# A minibinder against a Clostridiaceae diguanylate cyclase

The starting design is a 63-residue minibinder that lays two helices against a diguanylate cyclase (GGDEF) domain-containing protein from Clostridiaceae. The structures and binding effects described here all come from computation, and none has been measured.

Target sequence: MIKSIEGLVSEKAFSEILEEKVRACTNEITVAKLDIDNFETVNRFYGEFTGDQVIRKLAHVLKNNLSPDHVICRTTKNEFNVMMDATPLETGALMMEEIRAYFDEHLLLIGDPPKEMTIRFSAGIAAYPQNGKTAEMLMSAADHAMKLAKKQGKNQIQIARNDDWVEKKIVIRQESAWRLNQLSRQMDKTEAGLLREALQDLLNKYDQRAT

Starting design: MFELELSASDSPPQRLRKLRKFFREIRKKISDDQAGRLRAAKLLILRLAFESDSDIRIRIVVR

Structure prediction before any mutation:
């Protein structure tokens, strides 16, 4: 069960705020997903009370080093989401790196009596619009980058890689649209998926002419 | 004058660590007014560093 922390919002509120901001289409928005490295070990060796103090310390440092307008939530376990409105991707990544470096460079005193501990986290950074145009897409991109950070040694910030997706609009005959829909149902594939397959075939055809 | 080298072998996290240190050293040695004027150049440098996988040498002269 996730206990509330002063100054943080619920995960539901975070998602609703992010979707509203993305829909407004006014600013570049940077999001981050952070996960405390080796948190289960902290709970095992120091107990659940100390683990809770570690989470509260991370939340405190986040609040103090981000703008009051930035939104933070705690998700399940030892993860946090951050939303940085009007913030370019690279600027947001640098802000998260400052926070990561603080924890990497300092021993923290946690508990009563105080115990010296090293606390580190891994994070993934993504931005609207280059990494997605919905809250779900953005947080999924950030999550994927955070998991890569964990795979590649933890204690690092990964920036989401963007496969640059573009929208192309075409006008097609109603008969063709109907046939595409029927093929979609017959093959149990999406219409978009079939169009992408067709486009790849077309591109391969003309690339073979150039080779 | 301040210099930074980013290697083609630097991973994105390594580039980020180097860039943090670089900008902290500059900030220590310039005024608030100079920092304000450098803001756009800082963003451009960050974008170039993350758009390219090549070796990059950055030199900043602040007057």

On the binder's first helix, P13 sits against the target's strand residues Q156 and Q158, and L16 nestles among A93, L94, E97 and I157. Binder R17 hydrogen bonds to the backbone of target N155, close to the positive charge of target R100. The binder's R20 and R24 face an acidic stretch of target helix that includes E97, E98 and E105.

On the second helix, L43 rests on the target's P88, L46 on E90 and L94, and F50 on I159. Binder R47 forms salt bridges with target E28 and E90. In the substitutions that follow, the edited residue always belongs to the binder.

## The charged contacts and the binder's first strand

Trial 1 is R20->Q/R47->M, and with these in place the binder is predicted to fall far short of the starting design. R20 had salt bridges to the target's E98 and E105, and R47 to E28 and E90. Glutamine and methionine are neutral and can replace none of these, and the variant has no reliable placement on the target. Removing positive charge from both helices may be too much on such an acidic surface, but the trial cannot assign the loss to either substitution.

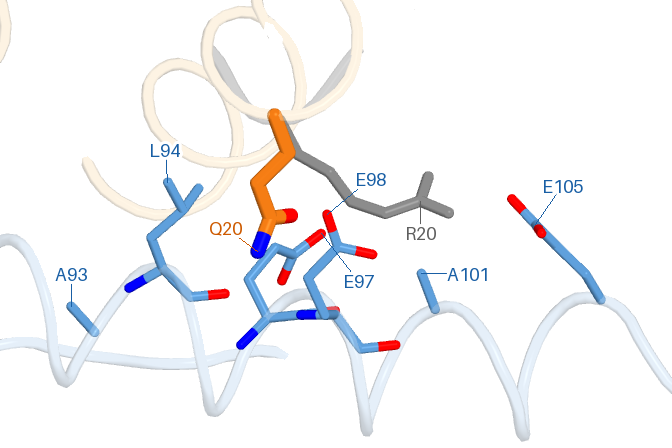
R20->Q with the variant laid onto the earlier pose, showing the old side chain in gray, the new one in orange, and target residues including E97, E98 and E105 in blue. The close-ups each come from a single predicted structure, whose polar contacts are dashed; the text goes by what most predictions agree on, which may be fewer bonds.

Trial 2 adopts E5->R, and the binder is expected to hold the target much more loosely. E5 lies on the binder's first strand and makes no lasting contact with the target, yet with arginine there the complex no longer settles into a trustworthy pose. The contacts do not explain this result.

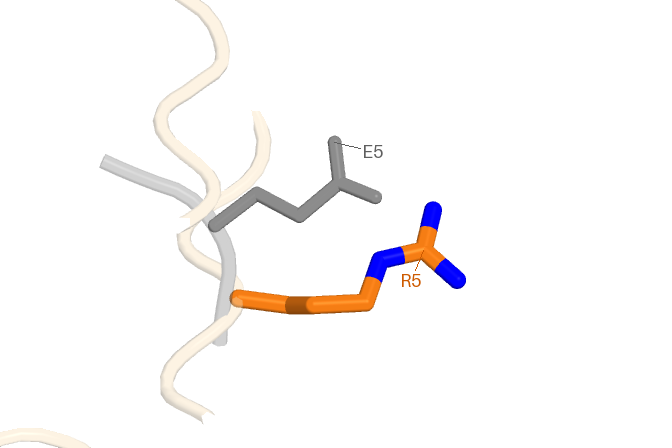
E5->R, with no target residue near enough to be drawn.

## The hydrophobic face of the second helix

In trial 3, the L46->N/F50->V change badly hurts predicted binding. L46 covered the target's L94 and part of E90, while F50 reached I159. Asparagine puts a polar amide where a greasy side chain was, and valine is much shorter than phenylalanine. The variant cannot be placed with any confidence, plausibly because the pair strips too much hydrophobic surface from this helix. The starting design remains the best design so far.

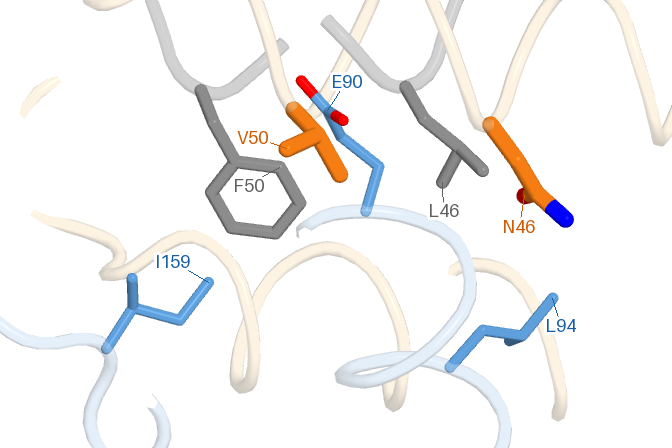
L46->N/F50->V beside target residues E90, L94 and I159.

## The first helix against E97

Trial 4 tests R20->A, and the modelled complex is likely tighter than with the starting design. The arginine lay across the target's E97, E98 and A101 and paired with E98 and E105, whereas alanine touches only E97. The neighbors adjust: binder R17 now leans on target E97 and R100, and binder R24 trades its salt bridge with E98 for one with E105.

A small side chain may let the helix seat more comfortably, and alanine is also a good helix former. Evidently a salt bridge in a model need not be worth keeping. R20->A is carried forward.

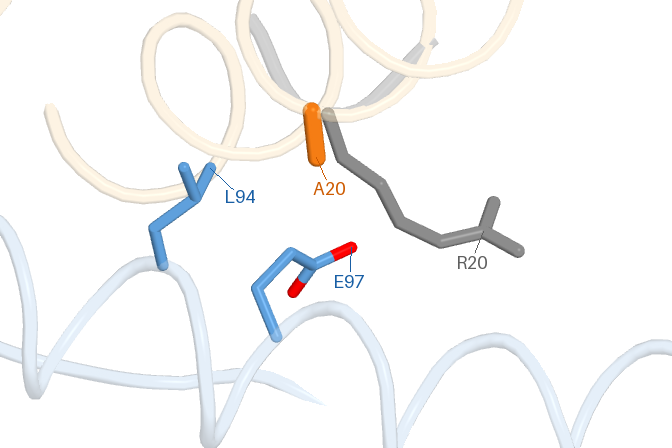
R20->A near target L94 and E97, with the old binder laid onto the new pose.

With A20->N in place for trial 5, the binder appears in the prediction to underperform the best design so far. The pose changes, and position 20 leaves the target's E97 for the strand, where the asparagine lies against Q156 and hydrogen bonds to it and to the backbone of I157. Those bonds belong to a different, less favored arrangement. Asparagine is bulkier than alanine and less at home in a helix, either of which could unsettle the earlier fit. A20 stays.

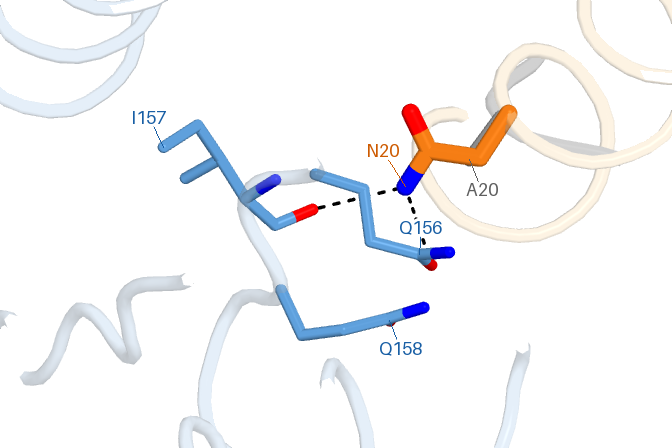
A20->N with target Q156, I157 and Q158, the old binder laid onto the new pose.

## Positions 17 and 50, and the rest of the second helix

Once R17->K/F50->L is adopted in trial 6, the binder is computed to grip the target more tightly. Lysine does what arginine did, lying against the target's E97 and R100 and hydrogen bonding to the backbone of N155, with the like charge of R100 still nearby. At position 50, phenylalanine had been touching target E90, A93 and I159, and leucine keeps only E90.

The contacts offer no clear reason for the gain. Both substitutions preserve the chemistry while trimming bulk, which may ease the fit, but neither can be credited separately. Both are carried forward.

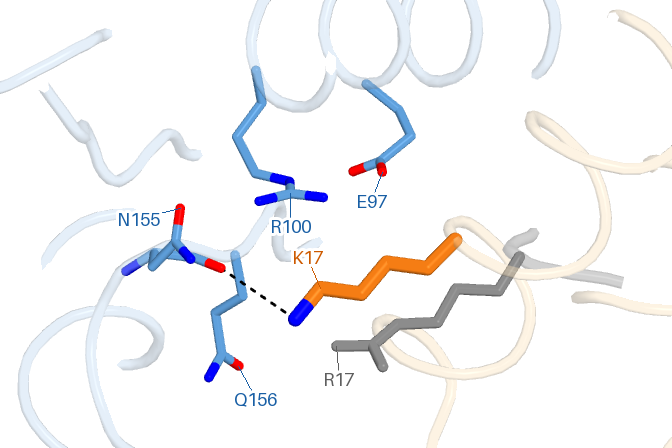
R17->K among target residues E97, R100, N155 and Q156.

Trial 7, R37->E/A40->R, is neutral for predicted binding. Both positions lie on the second helix, and neither engages the target steadily before or after the change. Moving charges around away from the interface seems to matter little here, and the substitutions are not kept.

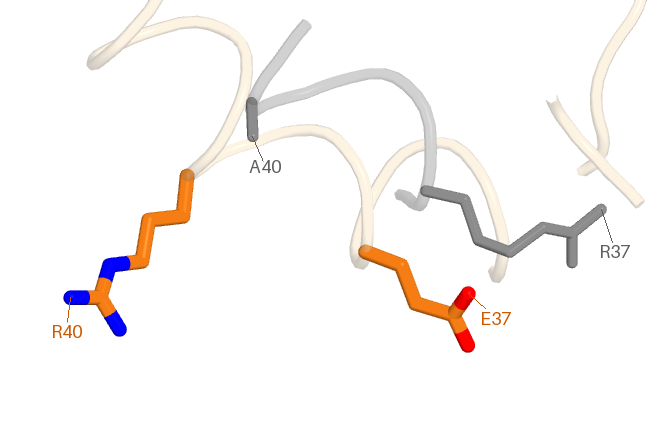
R37->E/A40->R, with no target residue within drawing range.

Trial 8 introduces K17->Y/L50->S, and the predicted complex is likely far looser than with the best design so far. Tyrosine only grazes the target's E97 and R100 and lacks the lysine's hydrogen bond to N155. Serine makes just a glancing contact with target E90, where leucine sat firmly. A rigid ring may be unable to follow the path of a flexible chain, and serine offers almost no hydrophobic surface. Both helices lose contact together, so their shares of the damage are unknown.

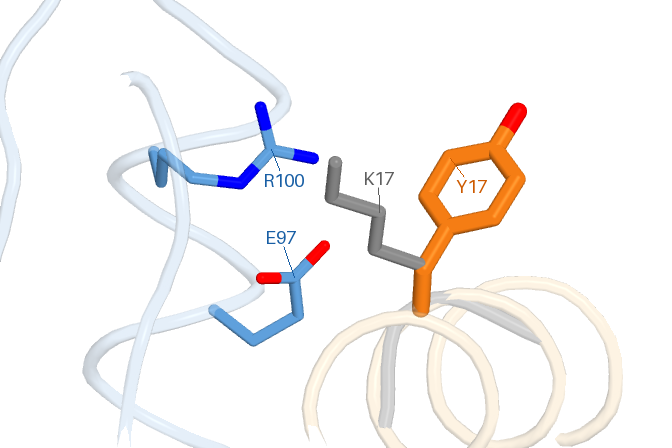
K17->Y beside target E97 and R100, with the old binder laid onto the new pose.

## Position 47 and the target's E90

With A40->R/R47->K in trial 9, the binder's predicted binding appears to match that of the best design so far. Position 40 again stays clear of the target. Lysine at 47 gives up the arginine's salt bridge to target E28, but still lies against E90 and pairs with its charge. The pair is not carried forward.

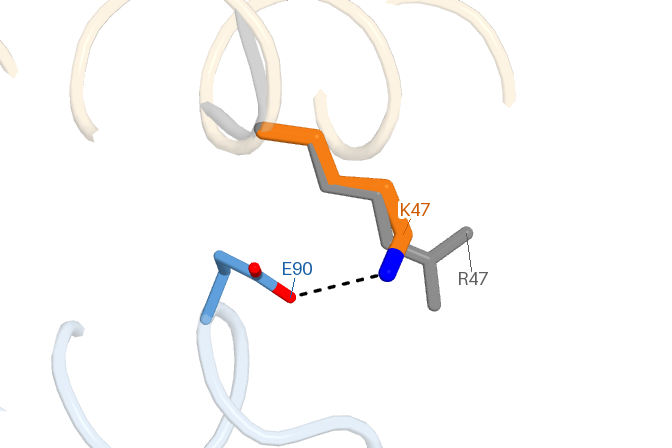
R47->K next to target E90, with the old binder laid onto the new pose.

Trial 10 takes R47->K alone, and the binder is expected to bind the target as before. The contacts repeat those of trial 9, with E90 retained and E28 lost. This isolates the substitution and suggests that the bridge to E28 is dispensable, since either positive side chain serves beside E90. The best design so far keeps R47.

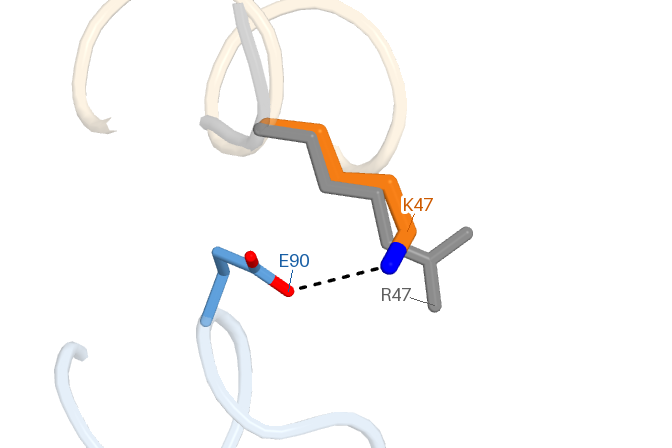
R47->K as a single substitution at target E90, the old binder laid onto the new pose.

## Back to the first helix and strand

In trial 11, the K17->W/F23->D change hurts modelled binding severely. Tryptophan keeps contact with the target's E97 but loses R100 and the hydrogen bond to N155. Binder F23 only brushed target L94, and the aspartate now presses against it, placing a negative charge on a hydrophobic residue in an already acidic area. A new salt bridge from binder R27 to target E98 does not make up the difference.

Either substitution could be responsible, and losing F23 might also weaken the binder's own core. Both aromatic residues tried at 17 appear in much poorer designs, though each comes with a second change.

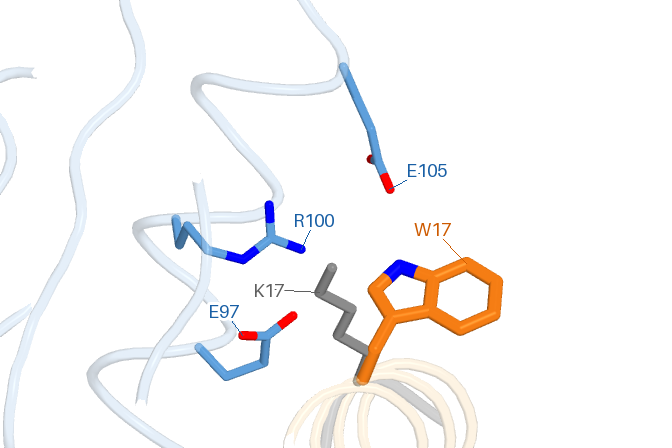
K17->W with target E97, R100 and E105, the old binder laid onto the new pose.

Trial 12 combines E5->R/A40->R, and the computed complex is likely no different in strength from that of the best design so far. Neither position has a steady target contact with its old or new side chain, and neither substitution is kept. E5->R was very costly in trial 2, so its effect seems to depend on the surrounding sequence, perhaps because the starting pose was easier to upset.

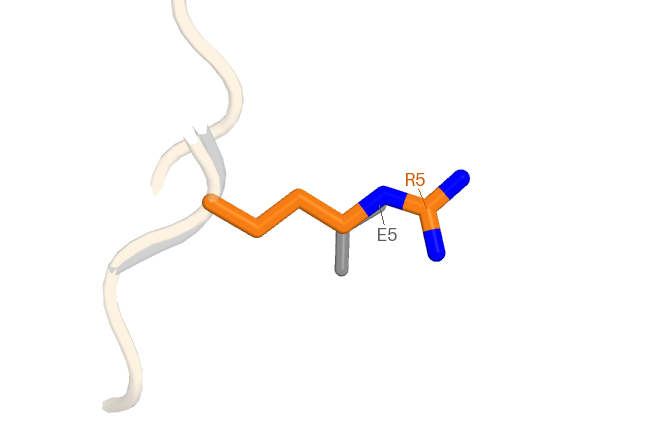
E5->R with the old binder laid onto the new pose and no target residue close enough to show.

## The end of the second helix

With R47->K/E51->G in place for trial 13, the binder is predicted to outbind the best design so far. K47 holds its salt bridge with the target's E90. Binder E51 had been sitting close to that same glutamate, negative charge against negative charge, and glycine removes the conflict while lightly touching target W165. Elsewhere, binder D53 comes to rest on W165 and binder A8 on target Q200.

Because R47->K alone was neutral, the gain points to E51->G, at least in the company of K47. Relief of repulsion is a likely reason, and glycine may also give the end of the helix room to approach W165. Both substitutions are carried forward.

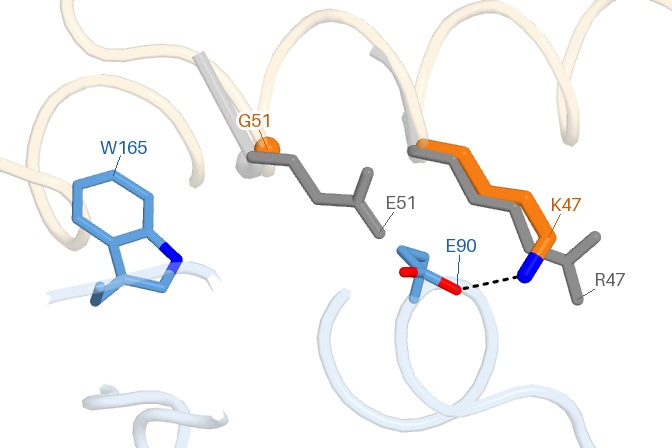
R47->K/E51->G with target E90 and W165, the old binder laid onto the new pose.

## The periphery and the target's P88

Once R63->N is adopted in trial 14, the binder is predicted to hold the target about as well as before. This C-terminal position has no lasting target contact as either residue. Hydrogen bonds appear elsewhere, from the backbone of binder A8 to target R196 and from binder D55 to target Q200, but they bring no clear benefit. R63 stays.

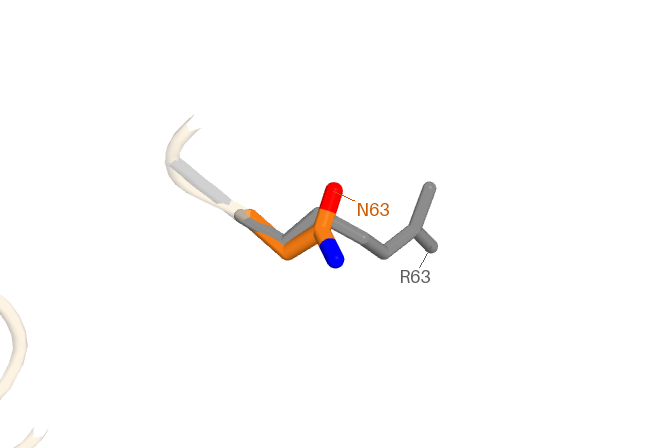
R63->N, with no target residue near enough to appear.

Trial 15 is E5->R/D32->P, a change that is neutral for computed binding. Neither position engages the target. Proline often disrupts helices, but position 32 lies at the start of the second helix, where it is more easily accommodated. Binder D55 again picks up contact with target Q200 without an evident gain, and the pair is set aside.

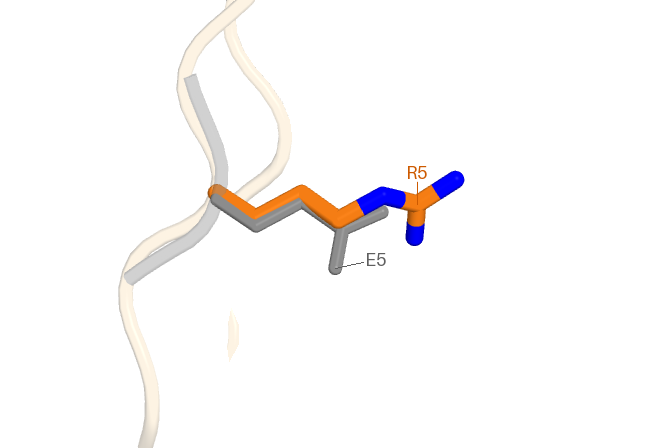
E5->R, shown without target residues because none lies close by.

Trial 16 tests L43->W, and the modelled complex is likely looser than with the best design so far. Tryptophan rests on the target's P88 just as leucine did, but binder K47 loses its salt bridge to target E90, and binder A8 loses contact with Q200. The larger ring probably nudges the binder out of position while finding no new partner of its own. L43 stays.

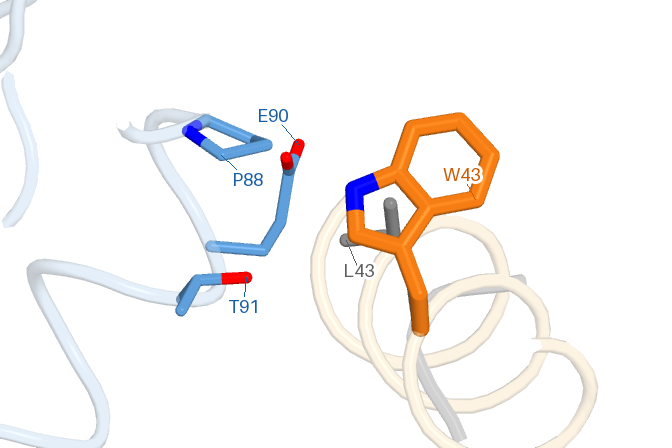
L43->W near target residues P88, E90 and T91.

## What this target wants from a binder

The best design overall comes from trial 13 and carries R17->K/R20->A/R47->K/F50->L/E51->G. Its predicted binding is far better than that of the starting design, and its interface is modelled with confidence.

Final design: MFELELSASDSPPQRLKKLAKFFREIRKKISDDQAGRLRAAKLLILKLALGSDSDIRIRIVVR

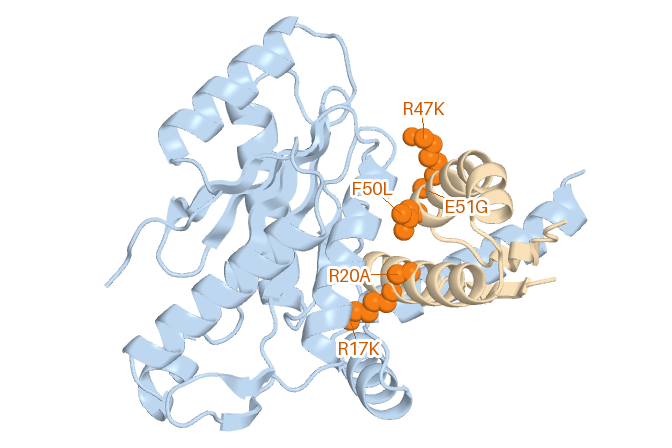
The whole final complex, with the target in pale blue, the binder in pale orange and the side chains that differ from the start as orange spheres.

On the first helix, the predictions favor a slender, flexible lysine at 17 and a small alanine at 20, both against the target's E97, with R24 reaching E105. P13 on target Q156 to Q158 and L16 among A93, L94, E97 and I157 supply close hydrophobic contact, although neither was varied.

On the second helix, they favor leucines at 43, 46 and 50, covering the target's P88, L94 and E90. Position 47 suits lysine or arginine to pair with E90, and 51 does better as glycine than as an acid beside it. At the edges, binder A8 meets target Q200, S9 meets K189 and G193, and D53 meets W165.

The predictions argue against asparagine at 20 and tryptophan at 43. With less certainty, since these were tested in pairs, they also disfavor aromatic rings at 17, aspartate at 23, neutral replacements at 20 and 47 together, and small or polar residues at 46 and 50. Changes away from the interface bring no predicted gain. What seems to suit this target is modestly sized side chains, hydrophobic cover around L94 and P88, and positive charge facing E90.